User: The target is a zinc finger CGNR domain-containing protein from Clostridium, or possibly one domain of it: MDLICFDFINSKWYKEQDGIEPFTKQEWVNKFLITWNLATLPIAEQEDLNELINLRDLLVSIVEHIQERGSISREHIVELNNFMSKTPVYRKIQVYEKQLVLDYECSFYNWKHVINRILGSFAELICNHSIDNIKVCENSSCRFVFYDSSKNHSKRWCCDTCRNLIKVRNFRAKHKEKFK

The starting binder is a nanobody, numbered sequentially along its chain: EVQLVESGGGLVQAGDSLRLSCTASGRTLSIAAAAWFRQAPGKEREFVSVIRAIFERTDYADSVRGRFSISADSAKNTVYLQMNSLKPEDTAVYYCAVLVNARDRYLSRESTYDHWGQGTQVTVSS

In silico complex, binder last:
Amino acid sequence: MDLICFDFINSKWYKEQDGIEPFTKQEWVNKFLITWNLATLPIAEQEDLNELINLRDLLVSIVEHIQERGSISREHIVELNNFMSKTPVYRKIQVYEKQLVLDYECSFYNWKHVINRILGSFAELICNHSIDNIKVCENSSCRFVFYDSSKNHSKRWCCDTCRNLIKVRNFRAKHKEKFK
Amino acid sequence: EVQLVESGGGLVQAGDSLRLSCTASGRTLSIAAAAWFRQAPGKEREFVSVIRAIFERTDYADSVRGRFSISADSAKNTVYLQMNSLKPEDTAVYYCAVLVNARDRYLSRESTYDHWGQGTQVTVSS
Repeated sequence: MDLICFDFINSKWYKEQDGIEPFTKQEWVNKFLITWNLATLPIAEQEDLNELINLRDLLVSIVEHIQERGSISREHIVELNNFMSKTPVYRKIQVYEKQLVLDYECSFYNWKHVINRILGSFAELICNHSIDNIKVCENSSCRFVFYDSSKNHSKRWCCDTCRNLIKVRNFRAKHKEKFK
Repeated sequence: EVQLVESGGGLVQAGDSLRLSCTASGRTLSIAAAAWFRQAPGKEREFVSVIRAIFERTDYADSVRGRFSISADSAKNTVYLQMNSLKPEDTAVYYCAVLVNARDRYLSRESTYDHWGQGTQVTVSS
């Protein structure tokens, strides 16, 4: 299950070779916006950039709390609602692939619209899906958040690249212990 | 309009490798994801692999995990499926699919994808 809120959260851990914040890089921002069928935007001004970073840090802390406690704190709900109150939405019935969908439309076409889409995605996730399936990749160099849809709730890595990398590292470490 | 053309299929023996290609032509597209599906005789079409543009993330069906590898070359508008250690049960028509307009979706579902290729036959004999 791929969600805009996951791509947003994971931008905290994503590093290109330069280590620079992805939301300050037009090419990455374009890729993020296009991936989620959002209109192209110039790099966010400092106020909107601060809101993006503050929201990302909030969502990361909520995921960490879920990992530690298996729940979402009351304080986190208040903070989420404070963000959501800044971007009012209107209900809209849409037809998508011959199905009726209840959707929520924001009248803005700026970074506030993007924030609204991220918040809506995260709210849908925590309200209508099992939070026990929200996991963090066990590759410490990755830390990506993903949704574990496996039958036994047993997925440990966000993708096969991370799974294979850790298995190679564990194999090498095990052989080094044998020769101490 | 986007046209997807698969190539590289054929007849091989169990244990062999094969590389499929899918080339997009027509108007320039921003592709959010590209995927491979397959349909064995008498079966429903099933998910094989996907590559995402953002973070360059890949995922695989359990039946092919560790044997198949998906990659992309954006300069050539081409997606590849490297299939190693092929088994008779890998025999199928392989389809390329692309997602242009993403919403919160499951990338393993056929209904997620906007454009499809015609398919290429892969036959693995014992």

Where does it sit?

Expert: CDR2 lies against the target's Asp7, Trp28, Phe32 and Phe144, with nearby framework reaching Asp160. CDR1 meets the helix carrying Ile34 and Thr35, and CDR3 runs along the target's N-terminus. All structures and outcomes here come from computation, not experiment.

User: The first round is I54V in CDR2, where Ile54 rests against the target's Asp7, Trp28 and Phe32. What does it do to engagement?

Expert: Predicted engagement is far weaker, and no reliable complex emerges. Valine is one carbon shorter and may not reach that largely aromatic patch.

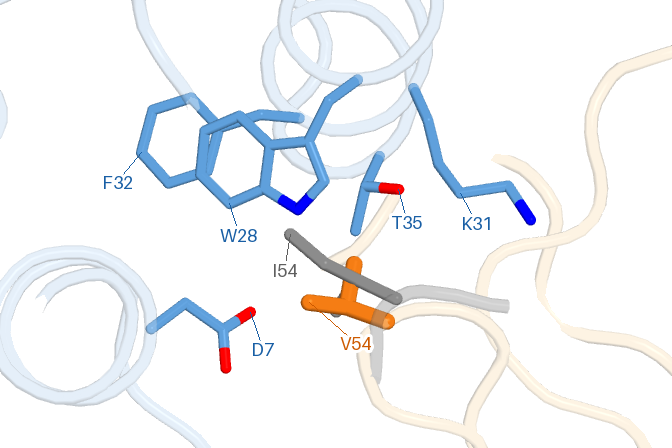
I54V beside the target's Asp7, Trp28 and Phe32, with the old side chain gray, the new one orange and target residues blue. The close-ups each come from a single predicted structure, whose polar contacts are dashed; some don't hold up in repeat predictions, and the text doesn't count them.

User: In CDR3, Asn101 touches the target's Asn37. Does N101R bind more tightly or more loosely?

Expert: Neither; it is predicted to bind about as well. Arginine keeps that contact but finds no salt bridge, so its charge seems to add little. Elsewhere, the binder's Thr58 gains a backbone hydrogen bond to the target's Thr161. The starting design remains the current lead.

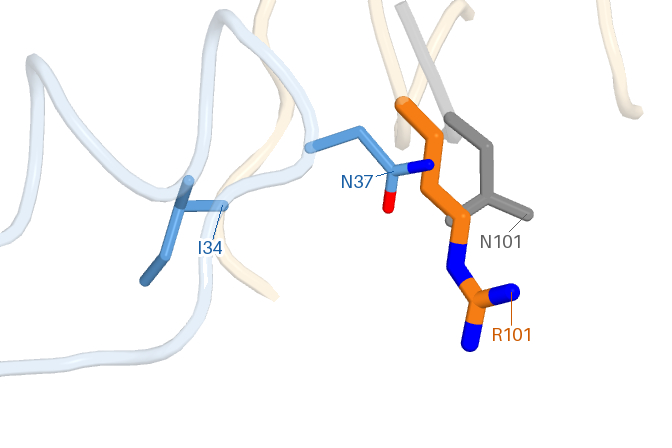
N101R near the target's Ile34 and Asn37.

User: Does I54L, at that same Asp7, Trp28 and Phe32 patch, bind more tightly than the current lead?

Expert: No, predicted binding is essentially unchanged, so Ile54 stays. Leucine keeps those contacts and adds the target's Lys31. It matches isoleucine in size, which may be enough in this setting.

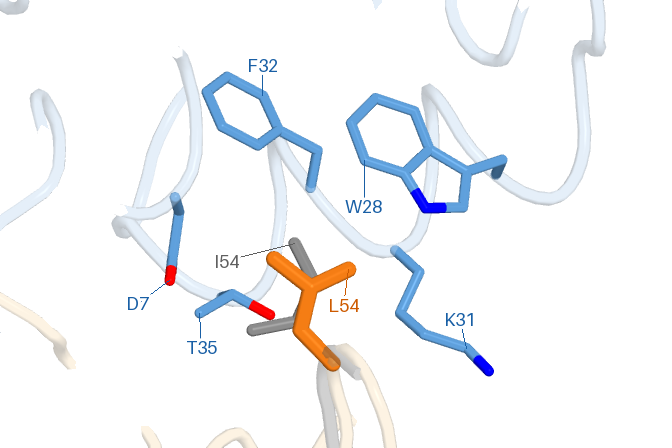
I54L among the target's Asp7, Trp28, Lys31 and Phe32.

User: Leu107 in CDR3 lies against the target's Asp2. What follows from L107F?

Expert: Stronger predicted engagement, making this the current lead. Phenylalanine still meets Asp2, perhaps covering it with a broader face. The Thr58 bond to the target's Thr161 appears again, while the binder's Asp104 loses its hold on the target's Leu3, Ile4 and Ser121. These mixed changes don't clearly explain the gain.

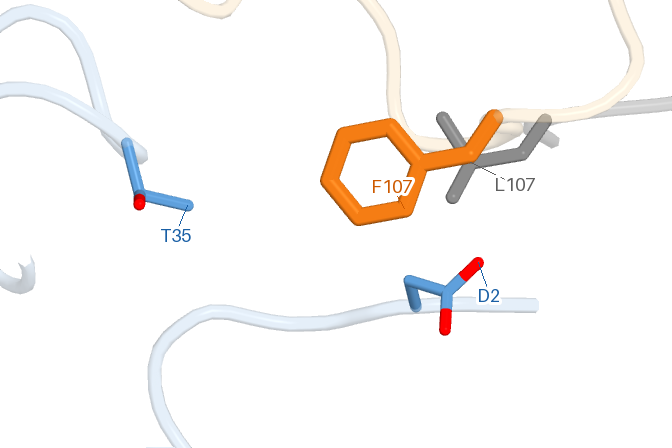
L107F with the target's Asp2 and Thr35.

User: Arg52 in CDR2 forms salt bridges with the target's Asp2 and Asp7. Is R52H tighter or looser?

Expert: Far looser in the prediction, with no dependable placement on the target. Histidine is shorter and mostly uncharged, so it probably cannot bridge the aspartates.

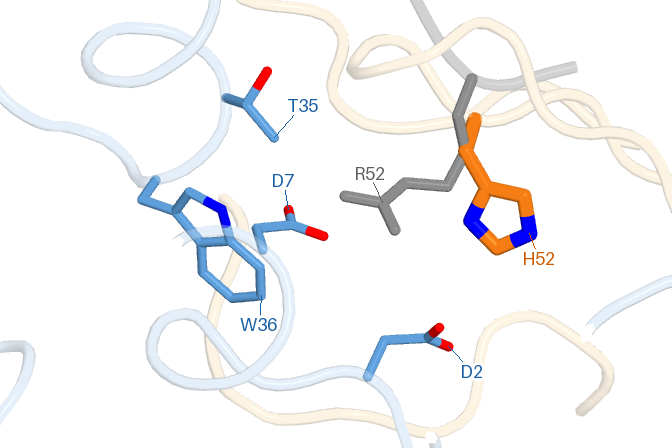
R52H near the target's Asp2, Asp7 and Trp36.

User: This round combines I54L, R57L and T58P in CDR2. Ile54 occupies its aromatic patch, Arg57 lies on the target's Phe144 and Cys159, and Thr58 hydrogen-bonds to its Asp160 and Thr161. Is binding tighter?

Expert: No, it is predicted to be much weaker, and the model cannot settle on a complex. Proline lacks both a backbone NH and threonine's hydroxyl, while leucine lacks arginine's reach. Either could matter, but no single substitution can be blamed.

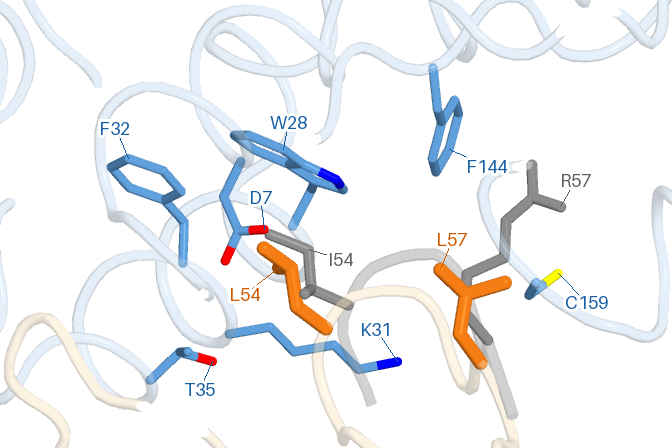
I54L and R57L with the target's Trp28, Phe32, Phe144 and Cys159.

User: Phe55 in CDR2 contacts the target's Asp7, Asn10, Ser11, Tyr14, Trp28 and Phe144. What is expected of F55L?

Expert: Far weaker predicted engagement, without a trustworthy bound structure. Branched leucine may fit poorly where a flat ring sits among aromatics, though that alone doesn't show a ring is required.

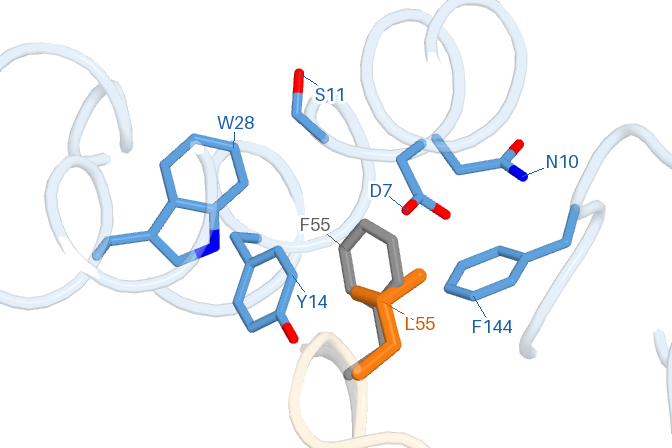
F55L amid the target's Tyr14, Trp28 and Phe144.

User: Take R52K, F55L and R57N together, changing the binder's aspartate bridge, that ring, and its contact with the target's Phe144 and Cys159. Tighter or looser?

Expert: Much looser, as modelled, and the binder's placement is uncertain. F55L already does this alone, so the round says little about lysine or asparagine. The current lead still carries only L107F.

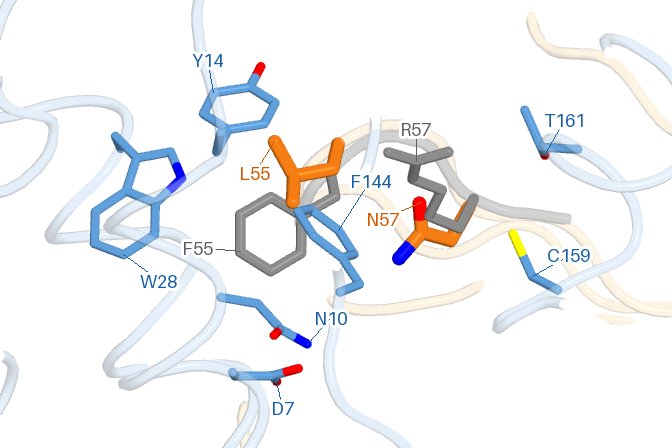
F55L and R57N, laid onto the earlier design's pose, near the target's Tyr14, Phe144 and Cys159.

User: Ala32 in CDR1 sits against the target's Thr35. Does A32V bind more tightly?

Expert: No, predicted binding is weaker, so alanine stays. Valine adds contact with the target's Ile34, and the binder's Arg103 meets the target's Tyr96. However, the binder's Thr58 and Tyr60 lose backbone hydrogen bonds to the target's Asp160 and Thr161 segment. The extra bulk may shift the nanobody away from that edge.

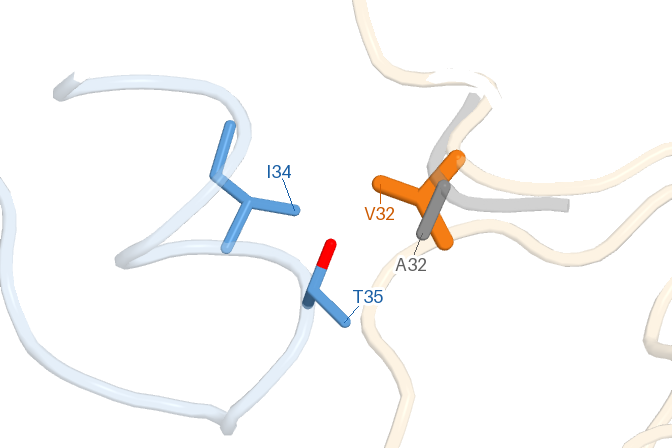
A32V against the target's Ile34 and Thr35.

User: In the current lead, Asp59 of CDR2 lies near the target's similarly charged Asp160. How does D59N affect engagement?

Expert: Predicted engagement is stronger, and D59N joins the current lead. Asparagine rests against the target's Cys159 and hydrogen-bonds to the Asp160 backbone. A neutral amide of similar size plausibly removes repulsion while supplying a donor.

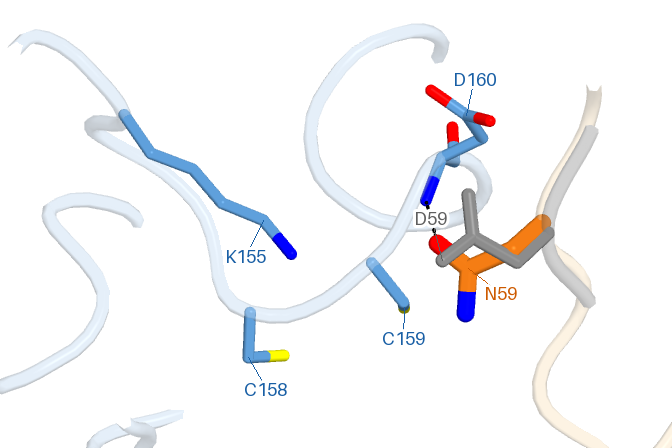
D59N beside the target's Lys155, Cys159 and Asp160.

User: What about R57A alone, where the binder's arginine spans the target's Phe144 and Cys159? Tighter or looser?

Expert: Far looser by prediction, so Arg57 stays. Alanine still touches Cys159 but loses Phe144. The long side chain probably matters for covering that ring, consistent with the earlier combinations that shortened it.

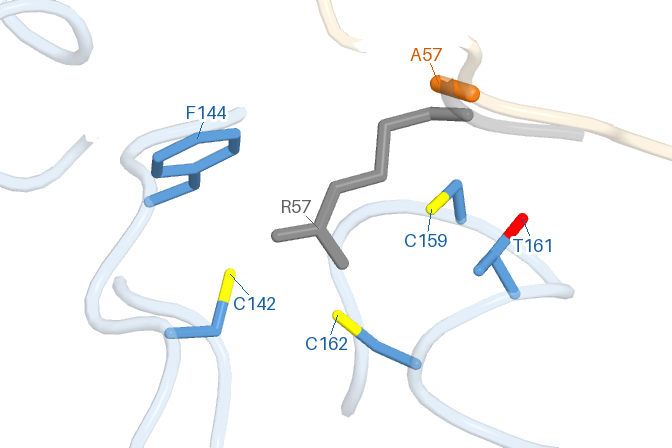
R57A with the target's Phe144 and Cys159.

User: Next come F55G, R105A and T112V. Phe55 sits among the target's Tyr14, Trp28 and Phe144. In CDR3, Arg105 has a backbone bond to the target's Asp2, touches Leu3 and pairs with Glu124, while Thr112 makes no lasting contact. Is the combination tighter?

Expert: Yes, it is predicted to bind far more tightly, and all three enter the current lead. Gly55 only grazes Tyr14, Ala105 keeps just the backbone bond, and Val112 stays clear of the target. Meanwhile the binder's Ile54 gains the target's Thr35, and its Asp104 and Tyr106 hydrogen-bond to the target's Ser121 and Ser149, respectively.

Glycine may let CDR2 settle in a way leucine cannot, but the credit cannot be divided among the substitutions. The ring is evidently dispensable in this combination.

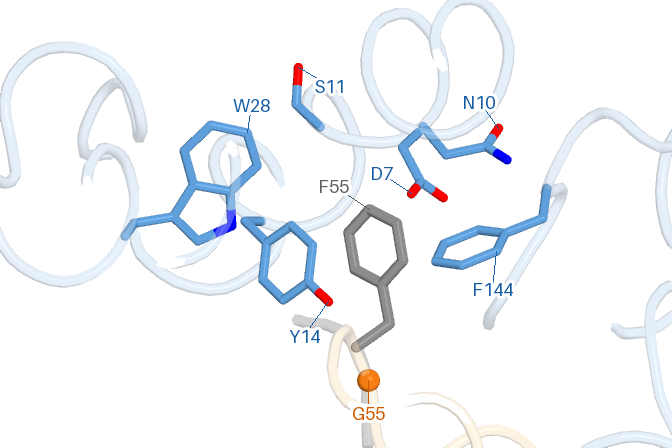
F55G near the target's Tyr14, Trp28 and Phe144.

User: Ile54 now contacts the target's Asp7, Lys31, Phe32 and Thr35. What does I54L do in this background?

Expert: Predicted engagement is far weaker, so isoleucine is retained. Leucine keeps Asp7 and Lys31 but loses Phe32 and Thr35. The same substitution was neutral earlier; with the neighbouring ring gone, the loop may depend more on isoleucine's exact shape.

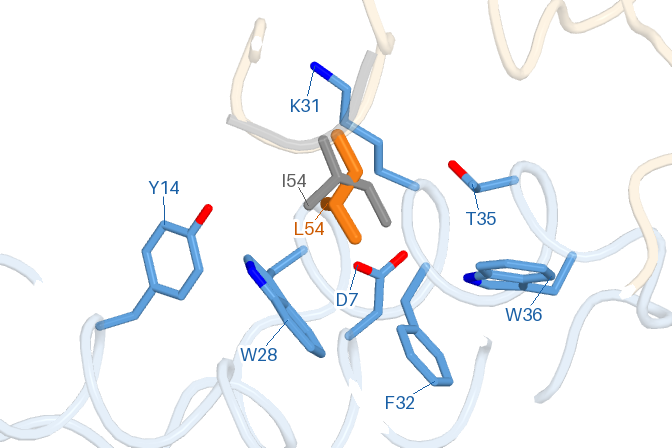
I54L with the target's Asp7, Lys31, Phe32 and Thr35.

User: Ser30 in CDR1 leans on the target's Ile34. Is S30G tighter or looser?

Expert: Tighter in the prediction, and it joins the current lead. Glycine hardly contacts Ile34, but the binder's Ala53 gains a backbone hydrogen bond to the target's Lys31. Removing the side chain may let the loops settle closer to that helix.

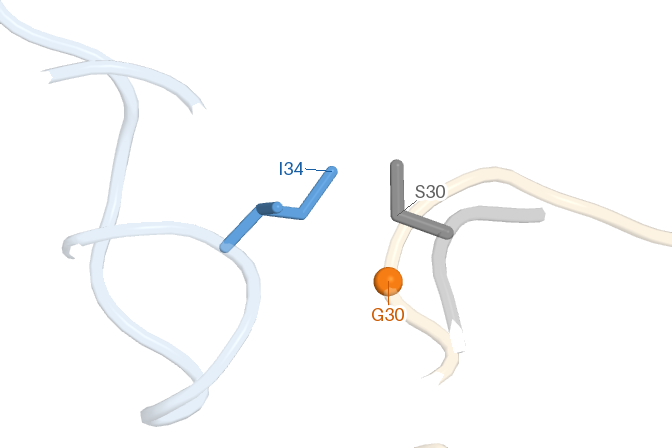
S30G beside the target's Ile34.

User: Phe107 of the binder now touches the target's Asp2 and Trp36, with a backbone hydrogen bond to Asp2. Does F107Y bind more tightly?

Expert: No, predicted binding is weaker, and phenylalanine stays. Tyrosine still touches Asp2 but loses that bond and Trp36. The binder's Arg103 also loses its salt bridge to the target's Asp103, and its Tyr106 loses the bond to the target's Ser149. The added hydroxyl may displace the ring and disturb CDR3.

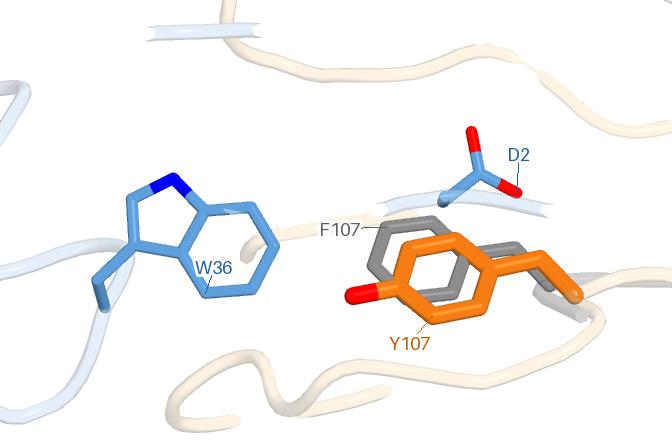
F107Y with the target's Asp2 and Trp36.

User: Which design comes out best overall?

Expert: The one carrying S30G, F55G, D59N, R105A, L107F and T112V. It has a confidently modelled interface and is predicted to bind far better than the start. Its sequence is: EVQLVESGGGLVQAGDSLRLSCTASGRTLGIAAAAWFRQAPGKEREFVSVIRAIGERTNYADSVRGRFSISADSAKNTVYLQMNSLKPEDTAVYYCAVLVNARDAYFSRESVYDHWGQGTQVTVSS

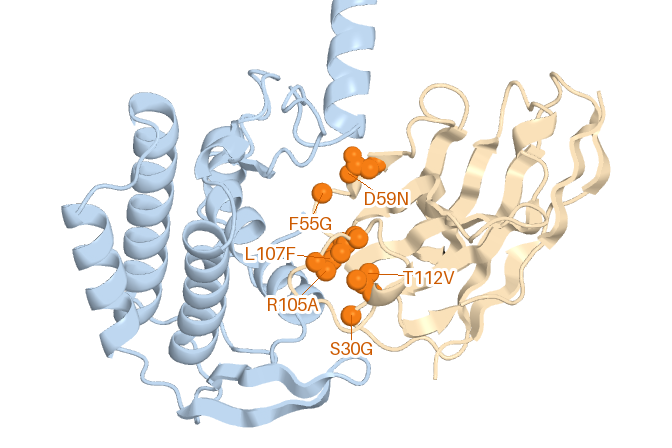
The whole final complex, with the target pale blue, the binder pale orange and side chains that differ from the start as orange spheres.

User: What does this target want from a binder?

Expert: The predictions favor a CDR2 with Arg52 bridging the target's Asp2 and Asp7, Ile54 fitting against its Phe32 and Thr35, and long Arg57 covering its Phe144. Thr58 and neutral Asn59 supply hydrogen bonds around the target's Asp160. In CDR3, they favor phenylalanine at 107, against the target's Asp2 and Trp36. Small residues suit CDR1 positions 30 and 32, while glycine at 55, alanine at 105 and valine at 112 are supported only as a set.

They argue against histidine at 52, valine at 32 or 54, alanine at 57, leucine at 55, negative charge at 59 and tyrosine at 107. Leucine at 54 is tolerated in the starting design but costly once its surroundings change.